# Shaping a minibinder for a Dorea prolyl-tRNA synthetase associated domain

The site on this target, a prolyl-tRNA synthetase associated domain-containing protein from Dorea, mixes hydrophobic side chains with acidic and basic ones. A binder has to cover the nonpolar surface without stranding the neighbouring charges away from water. All structures and outcomes here come from computation, and none from experiment.

Target: MNVYHGRPEQMSGRSEREQKVYEFLDLLGIDYERADHEAAATIEACKEIDQALGVSMCKNLFLCNRRKTEYYLLLLPGEKPLRTKELSAQIPTTRLSFASGEDMEEYLHVTPGSATVLALLFDTDQKVKLLVDEELLREDYIGCHPCVNTSSLKIQNEDLFGKILKALNRDFIVVHLSGGEADGEKTKIRGER

Starting binder: MLEELRRRYRPLAEAVEKRLRELSAVGSRERQAELLRAARVVFGDMDALSGMIDALEAEARNQ

This is the structural model for those sequences.
């Protein structure tokens, strides 16, 4: 798997959303590494991508409250499971659940499997609230998608949380997630990504 | 709506202005032109910001 610096040399065959992400990153002068790949359907494929980039891709979970009046994008480490009760206790809302793929397309303008913090570029009405697991703020790099699941980016922490989100005028709520361990995985071989 | 969009995206506009000044300081007119084309791609669908892009383009031409 090849790793490249910056935007693709050719944009042919890439969606308008992906192309706008690259223009946006270049507009801000963000240095990033990129891998192009097939959609990763297996743990082994995800691990290959992470190894090529030298970063664990962060997990992007799209959530809503029971009434579907508030929508949230949660960023957390890729191997960390989410316990929605734990998350819900840390924000002023009712119990959170996963939002539908239709909601993801409506509010983030991406298909299921392509959710990413970079999709906030397209949330111009700022309908989506951002939640960040504190563990990610201590990482040197963040792995995320350019609004498609066929490419992966490695971006400096300071660039994502300092330049990109600031340019988008986006605040975020820091959450502390324990990650709770799946019982089966604890008694087996250590999980791989 | 226009004033609200300008408020929401003023940090982005300020970041673009900063980048443009940095590129002007090193004399890179080609990279300034590339920056302005990228700004048009990102901002061009936001009427609130098109006037600012026009102003930045005019300023870059006069350098």
């Amino acid at each position: 798997m090849n790793v490249y610096h910056g935007r693709p040399e050719q944009m042919s065959g890439r969606s308008e959303r992906e192309q706008k992400v690259y223009e946006f990153l270049d507009l801000l002068g963000i240095d990033y590494e990129r891998a192009d790949h097939e959609a990763a359907a297996t743990i082994e494929a995800c691990k290959e991508i992470d190894q090529a980039l030298g970063v664990s891709m962060c997990k992007n979970l799209f959530l809503c409250n029971r009434r579907k009046t508030e929508y949230y994008l949660l960023l957390l480490p890729g191997e960390k499971p989410l316990r929605t009760k734990e998350l819900s206790a840390q924000i002023p809302t009712t119990r959170l659940s996963f939002a539908s793929g239709e909601d993801m397309e409506e509010y983030l303008h991406v298909t299921p499997g392509s959710a990413t913090v970079l999709a906030l570029l397209f949330d111009t009405d700022q309908k989506v609230k951002l939640l960040v697991d504190e563990e990610l703020l201590r990482e040197d790099y963040i792995g995320c998608h350019p609004c498609v699941n066929t490419s992966s980016l490695k971006i400096q922490n300071e660039d994502l949380f300092g330049k990109i989100l600031k340019a988008l005028n986006r605040d975020f709520i820091v959450v502390h997630l324990s990650g709770g361990e799946a019982d089966g995985e604890k008694t087996k071989i250590r999980g791989e990504r | 709506m226009l004033e609200e969009l300008r408020r929401r995206y003023r940090p982005l506009a300020e970041a673009v202005e900063k980048r443009l000044r940095e590129l002007s300081a090193v004399g890179s007119r080609e990279r300034q032109a590339e920056l302005l084309r990228a700004a048009r791609v990102v901002f061009g669908d936001m009427d609130a910001l098109s006037g600012m892009i026009d102003a930045l383009e005019a300023e870059a031409r006069n350098q």

The 63-residue starting binder has no reliable modelled placement on the target. Each step mutates the best design so far, called the reference, and is compared with it. Mutations always refer to the binder.

## Helices 1 and 2 and their adjoining loops

Step 1, Y9N+R19H+V42I, is predicted to diminish binding. It shortens two side chains in helix 1 and enlarges one in helix 2. Neither design docks convincingly, so contacts cannot explain the difference.

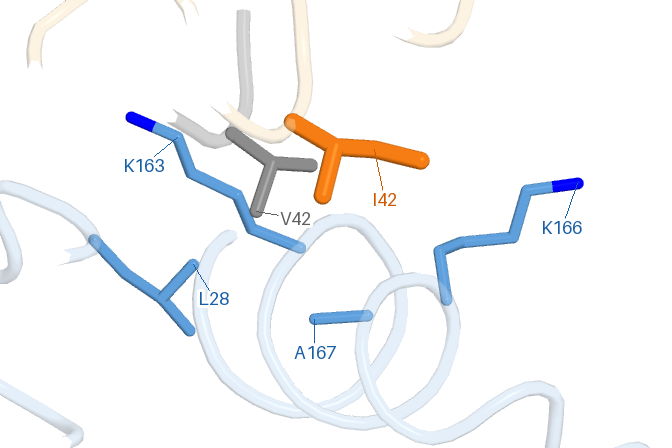
V42I near target L28, K163, K166 and A167, with the old binder overlaid on the new pose; the old side chain is gray, the new one orange and target residues blue. Only one of the repeated predictions is pictured each time, with dashes for its possible hydrogen bonds; some don't hold up in repeat predictions, and the text doesn't count them.

In step 2, M46I also reduces predicted binding. A flexible loop methionine becomes a stiffer, branched residue, but the placement remains too uncertain to suggest a cause.

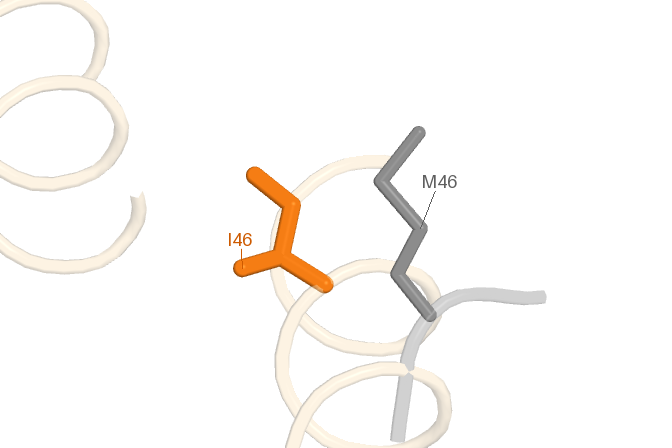
M46I, with the old binder overlaid on the new pose and no target residue close enough to show.

Step 3, P11H+R19Q+V42N, is predicted to bind more weakly. Helix 1 loses a proline and a charge, and a nonpolar position in helix 2 turns polar. With no settled pose, their effects cannot be traced.

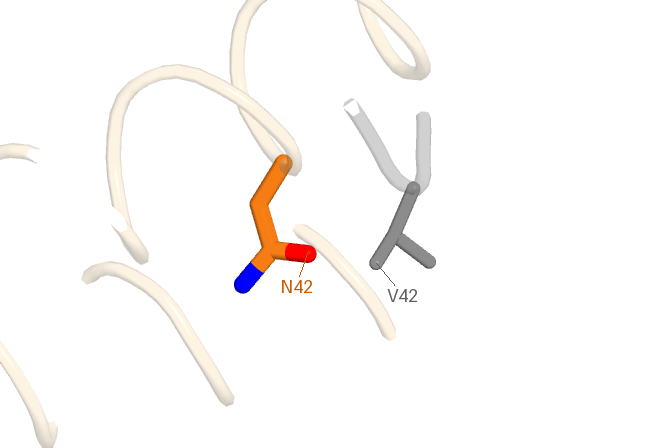
V42N, with the old binder overlaid on the new pose and no target residue in range.

With S28D+E30R+A38M in step 4, predicted binding is reduced. Two mutations alter charge around the start of helix 2, and the third lengthens a side chain farther along it. Docking stays uncertain, and no single mutation can be blamed.

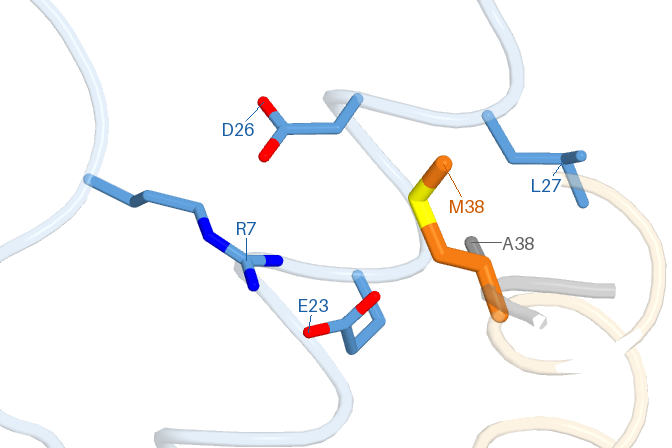
A38M beside target R7, E23, D26 and L27.

Step 5, L35F, is predicted to diminish binding. An aromatic ring replaces a leucine in helix 2 without establishing a dependable interface.

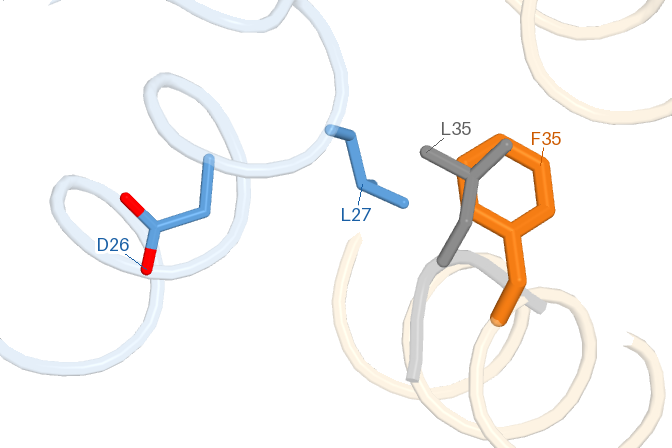
L35F beside target D26 and L27.

L12W, in step 6, is likewise predicted to bind more weakly. The large indole in helix 1 leaves the placement unresolved, and the starting design remains the reference.

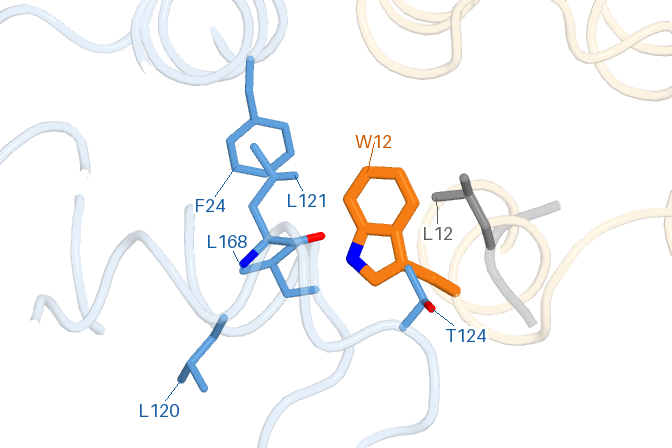
L12W near target F24, L120, L121, T124 and L168, with the old binder overlaid on the new pose.

Step 7, A15V, is predicted to boost binding. A credible pose now emerges, with V15 in helix 1 resting against target L28. Two extra methyl groups probably supply the reach needed to meet this leucine. This design becomes the reference.

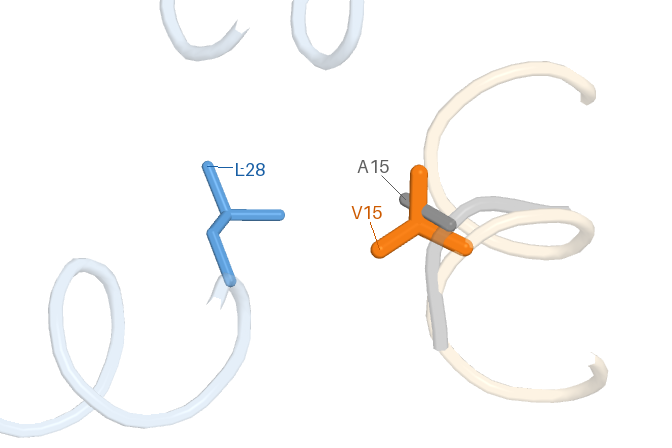
A15V beside target L28.

## The helix faces around target L27

In step 8, V26R greatly reduces predicted binding. V26, late in helix 1, has no persistent contact with the target, yet the arginine variant loses its defined pose. An effect on the binder's own fold is possible, but the contacts offer no explanation.

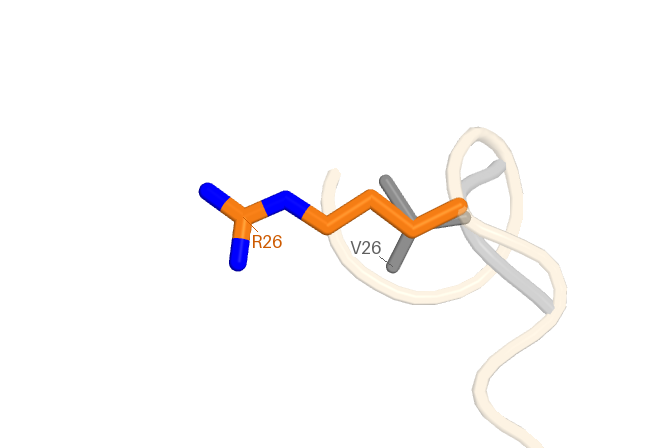
V26R, with no target residue close enough to show.

Step 9, V16L+R19W+A39M, is predicted to bind far more weakly. In the reference, all three positions touch target L27. Binder R19 also lies against target L28 and hydrogen-bonds to the backbone of target D26 and L27. The variant no longer docks reliably. Losing arginine's hydrogen bonds or crowding the leucine could be responsible, and this step cannot separate them.

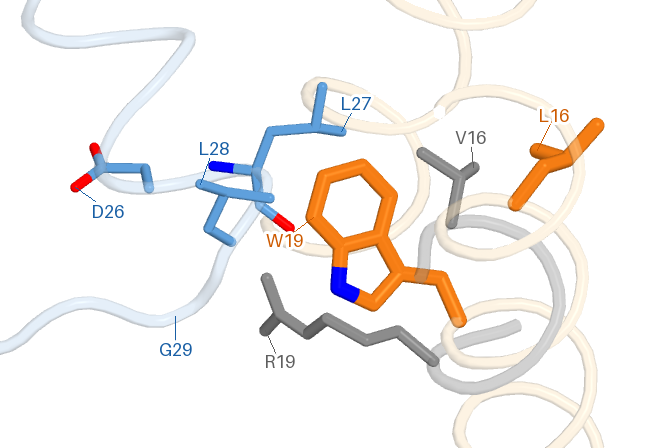
R19W and V16L near target D26, L27, L28 and G29, with the variant overlaid on the earlier pose.

L23Y+A38R+A39M, in step 10, is predicted to diminish binding sharply. Before the change, L23 has no steady partner on the target, A38 grazes target E23 and L27, and A39 sits against target L27. Afterwards the pose is unresolved. A39M is shared with step 9, which hints at limited room there without proving it.

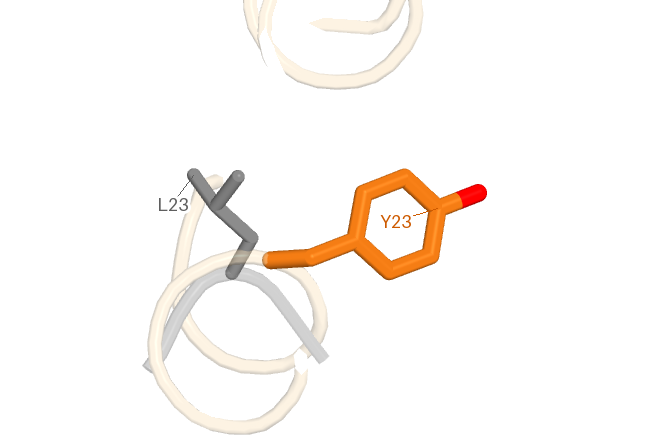
L23Y, with the variant overlaid on the earlier pose and no target residue in range.

For step 11, A39P, predicted binding is much reduced. The alanine's contact with target L27 disappears along with the reliable pose. Proline lacks the backbone NH that a helix needs, so it probably distorts helix 2 where it meets the target.

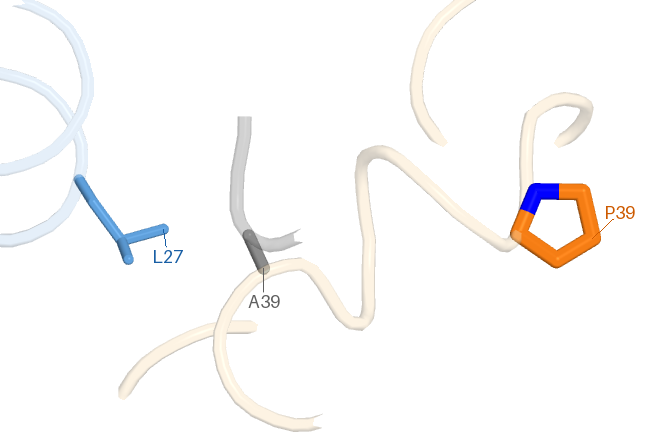
A39P near target L27, with the variant overlaid on the earlier pose.

## Helix 2, the following loop and helix 3

Step 12, D47P, is predicted to boost binding greatly. Neither residue at this loop position makes a lasting target contact. Elsewhere, binder V42 gains packing against target L121, while binder D45 approaches the like-charged target E16. Proline restricts the backbone and may hold the loop in a shape that seats helix 2 better. The reference now carries A15V+D47P.

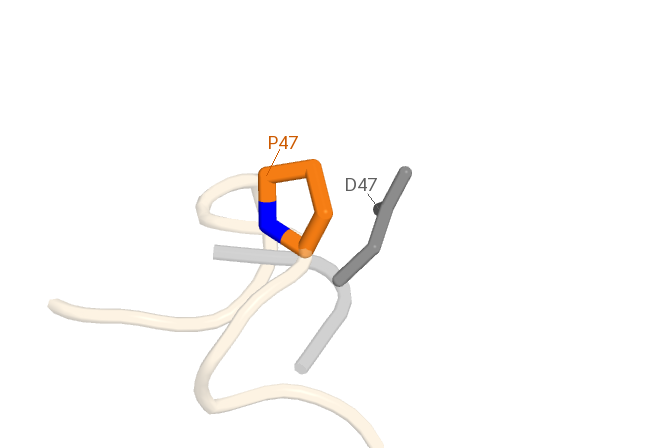
D47P, with no target residue close enough to show.

In step 13, A38M alone improves predicted binding. Where alanine only brushes target E23 and L27, methionine lies against target D26 and L27. Its long, uncharged side chain appears to fill space at the edge of the hydrophobic patch, and it is kept. The same mutation appears in step 4, but with two companions and without A15V or D47P.

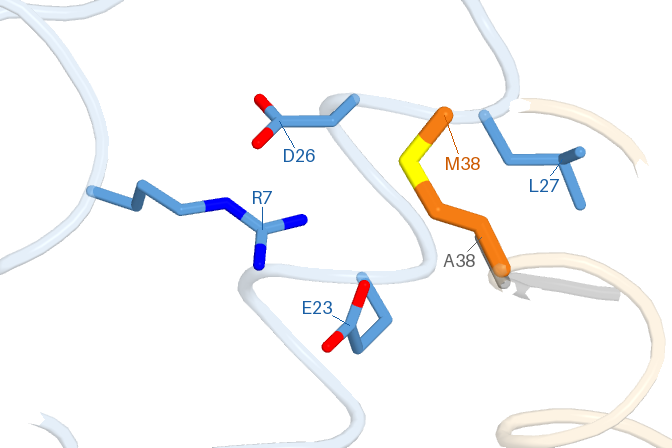
A38M beside target R7, E23, D26 and L27.

M38N, in step 14, is predicted to bind much more weakly. Asparagine still touches target L27 but loses target D26. It is shorter, more polar and less suited to a helix than methionine, and each property may contribute.

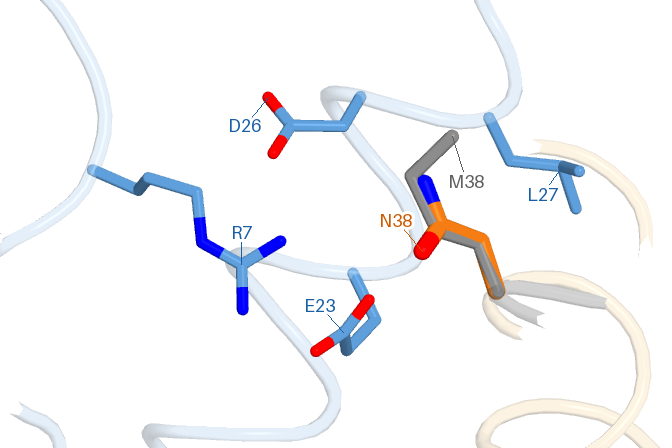
M38N beside target R7, E23, D26 and L27.

Step 15, A60V, is predicted to bind more tightly and becomes the reference. This helix 3 position has no sustained target contact before or after, so the interface does not explain the gain.

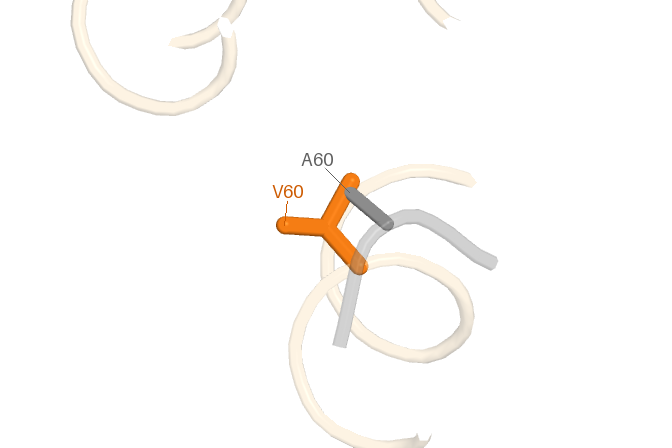
A60V, with no target residue in range.

With V42G in step 16, predicted binding is greatly reduced. The valine nestles against target E23, F24 and L121, whereas the glycine variant has no dependable pose. Removing the side chain probably empties a hydrophobic contact site and may also loosen helix 2.

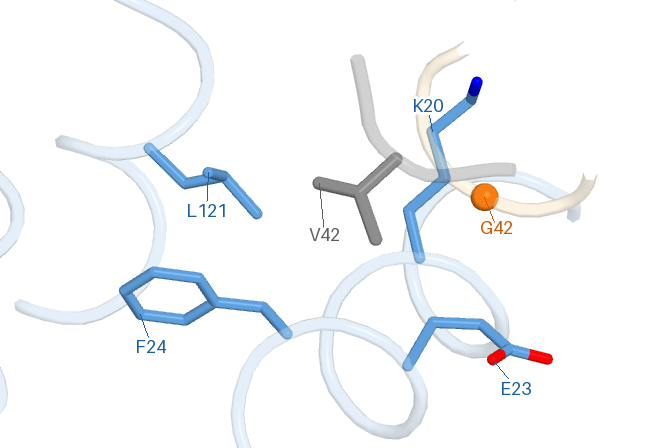
V42G near target K20, E23, F24 and L121.

Step 17, M38K, is predicted to diminish binding. Lysine preserves the packing on target D26 and L27 and adds a salt bridge to target E23, but it also brings its positive charge close to target R7. Repulsion and the cost of partly burying a charge may outweigh the new ion pair. The loss is smaller than with asparagine, consistent with length being useful here. M38 stays.

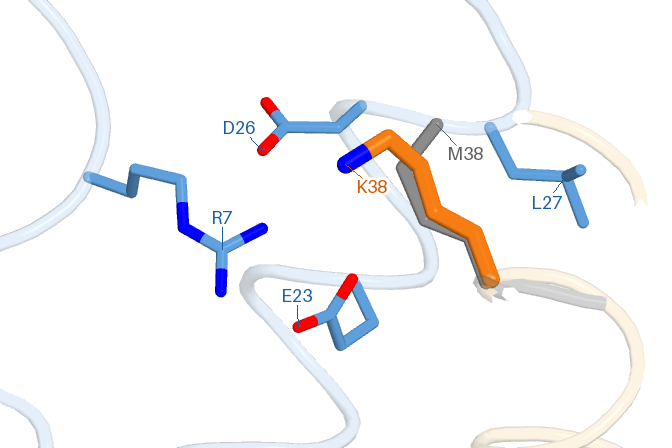
M38K beside target R7, E23, D26 and L27.

## Helix 1

In step 18, V16I+L23F+S24H is predicted to boost binding. I16 maintains the valine's contact with target L27, while positions 23 and 24 have no steady target contact in either design. Binder Y9 gains a hydrogen bond to the backbone of target T124, and binder D45 again comes near target E16. The helix may settle slightly differently, but no one mutation can take the credit. All three are kept.

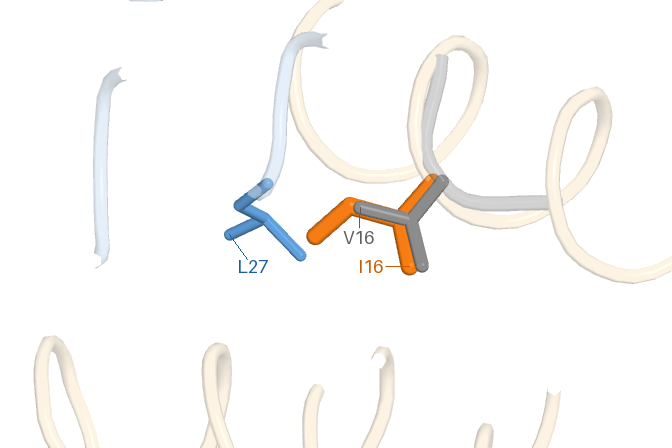
V16I beside target L27.

## The whole interface

The best design overall is that of step 18, carrying A15V+V16I+L23F+S24H+A38M+D47P+A60V. It has a confidently modelled interface and is predicted to bind far more tightly than the start.

Final binder: MLEELRRRYRPLAEVIEKRLREFHAVGSRERQAELLRMARVVFGDMPALSGMIDALEAEVRNQ

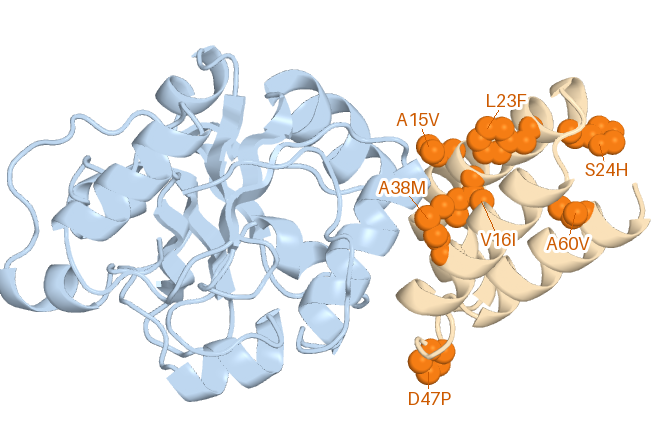
The final complex, with the target pale blue, the binder pale orange and side chains that differ from the start as orange spheres.

The predictions favor a hydrophobic core built around target L27, which is covered by binder I16, R19, L35, M38, A39 and F43. Position 15 prefers valine to alanine against target L28. Position 38 does best with a long, uncharged side chain, and position 39 suits a small, helix-friendly one. V42 and F43 supply nonpolar bulk against target F24 and L121, and M46 extends the coverage to target F122 and T124. At the early end of helix 1, binder P11 and L12 rest on target A167.

Polar contacts border this core in the model, though none is tested by a single mutation. Binder R19 hydrogen-bonds to the backbone of target D26 and L27, and binder R8 and Y9 to that of target T124. Binder R37 pairs with target E23 and binder D45 with target K20, although each also sits near a like charge, target R7 and E16 respectively.

Away from the contact surface, the predictions favor proline at loop position 47 and valine at 60. They argue against arginine at 26, asparagine or lysine at 38, proline at 39 and glycine at 42. On this target, they favor close nonpolar packing from intact helices, and an added salt bridge need not help when its charge lands beside another of the same sign.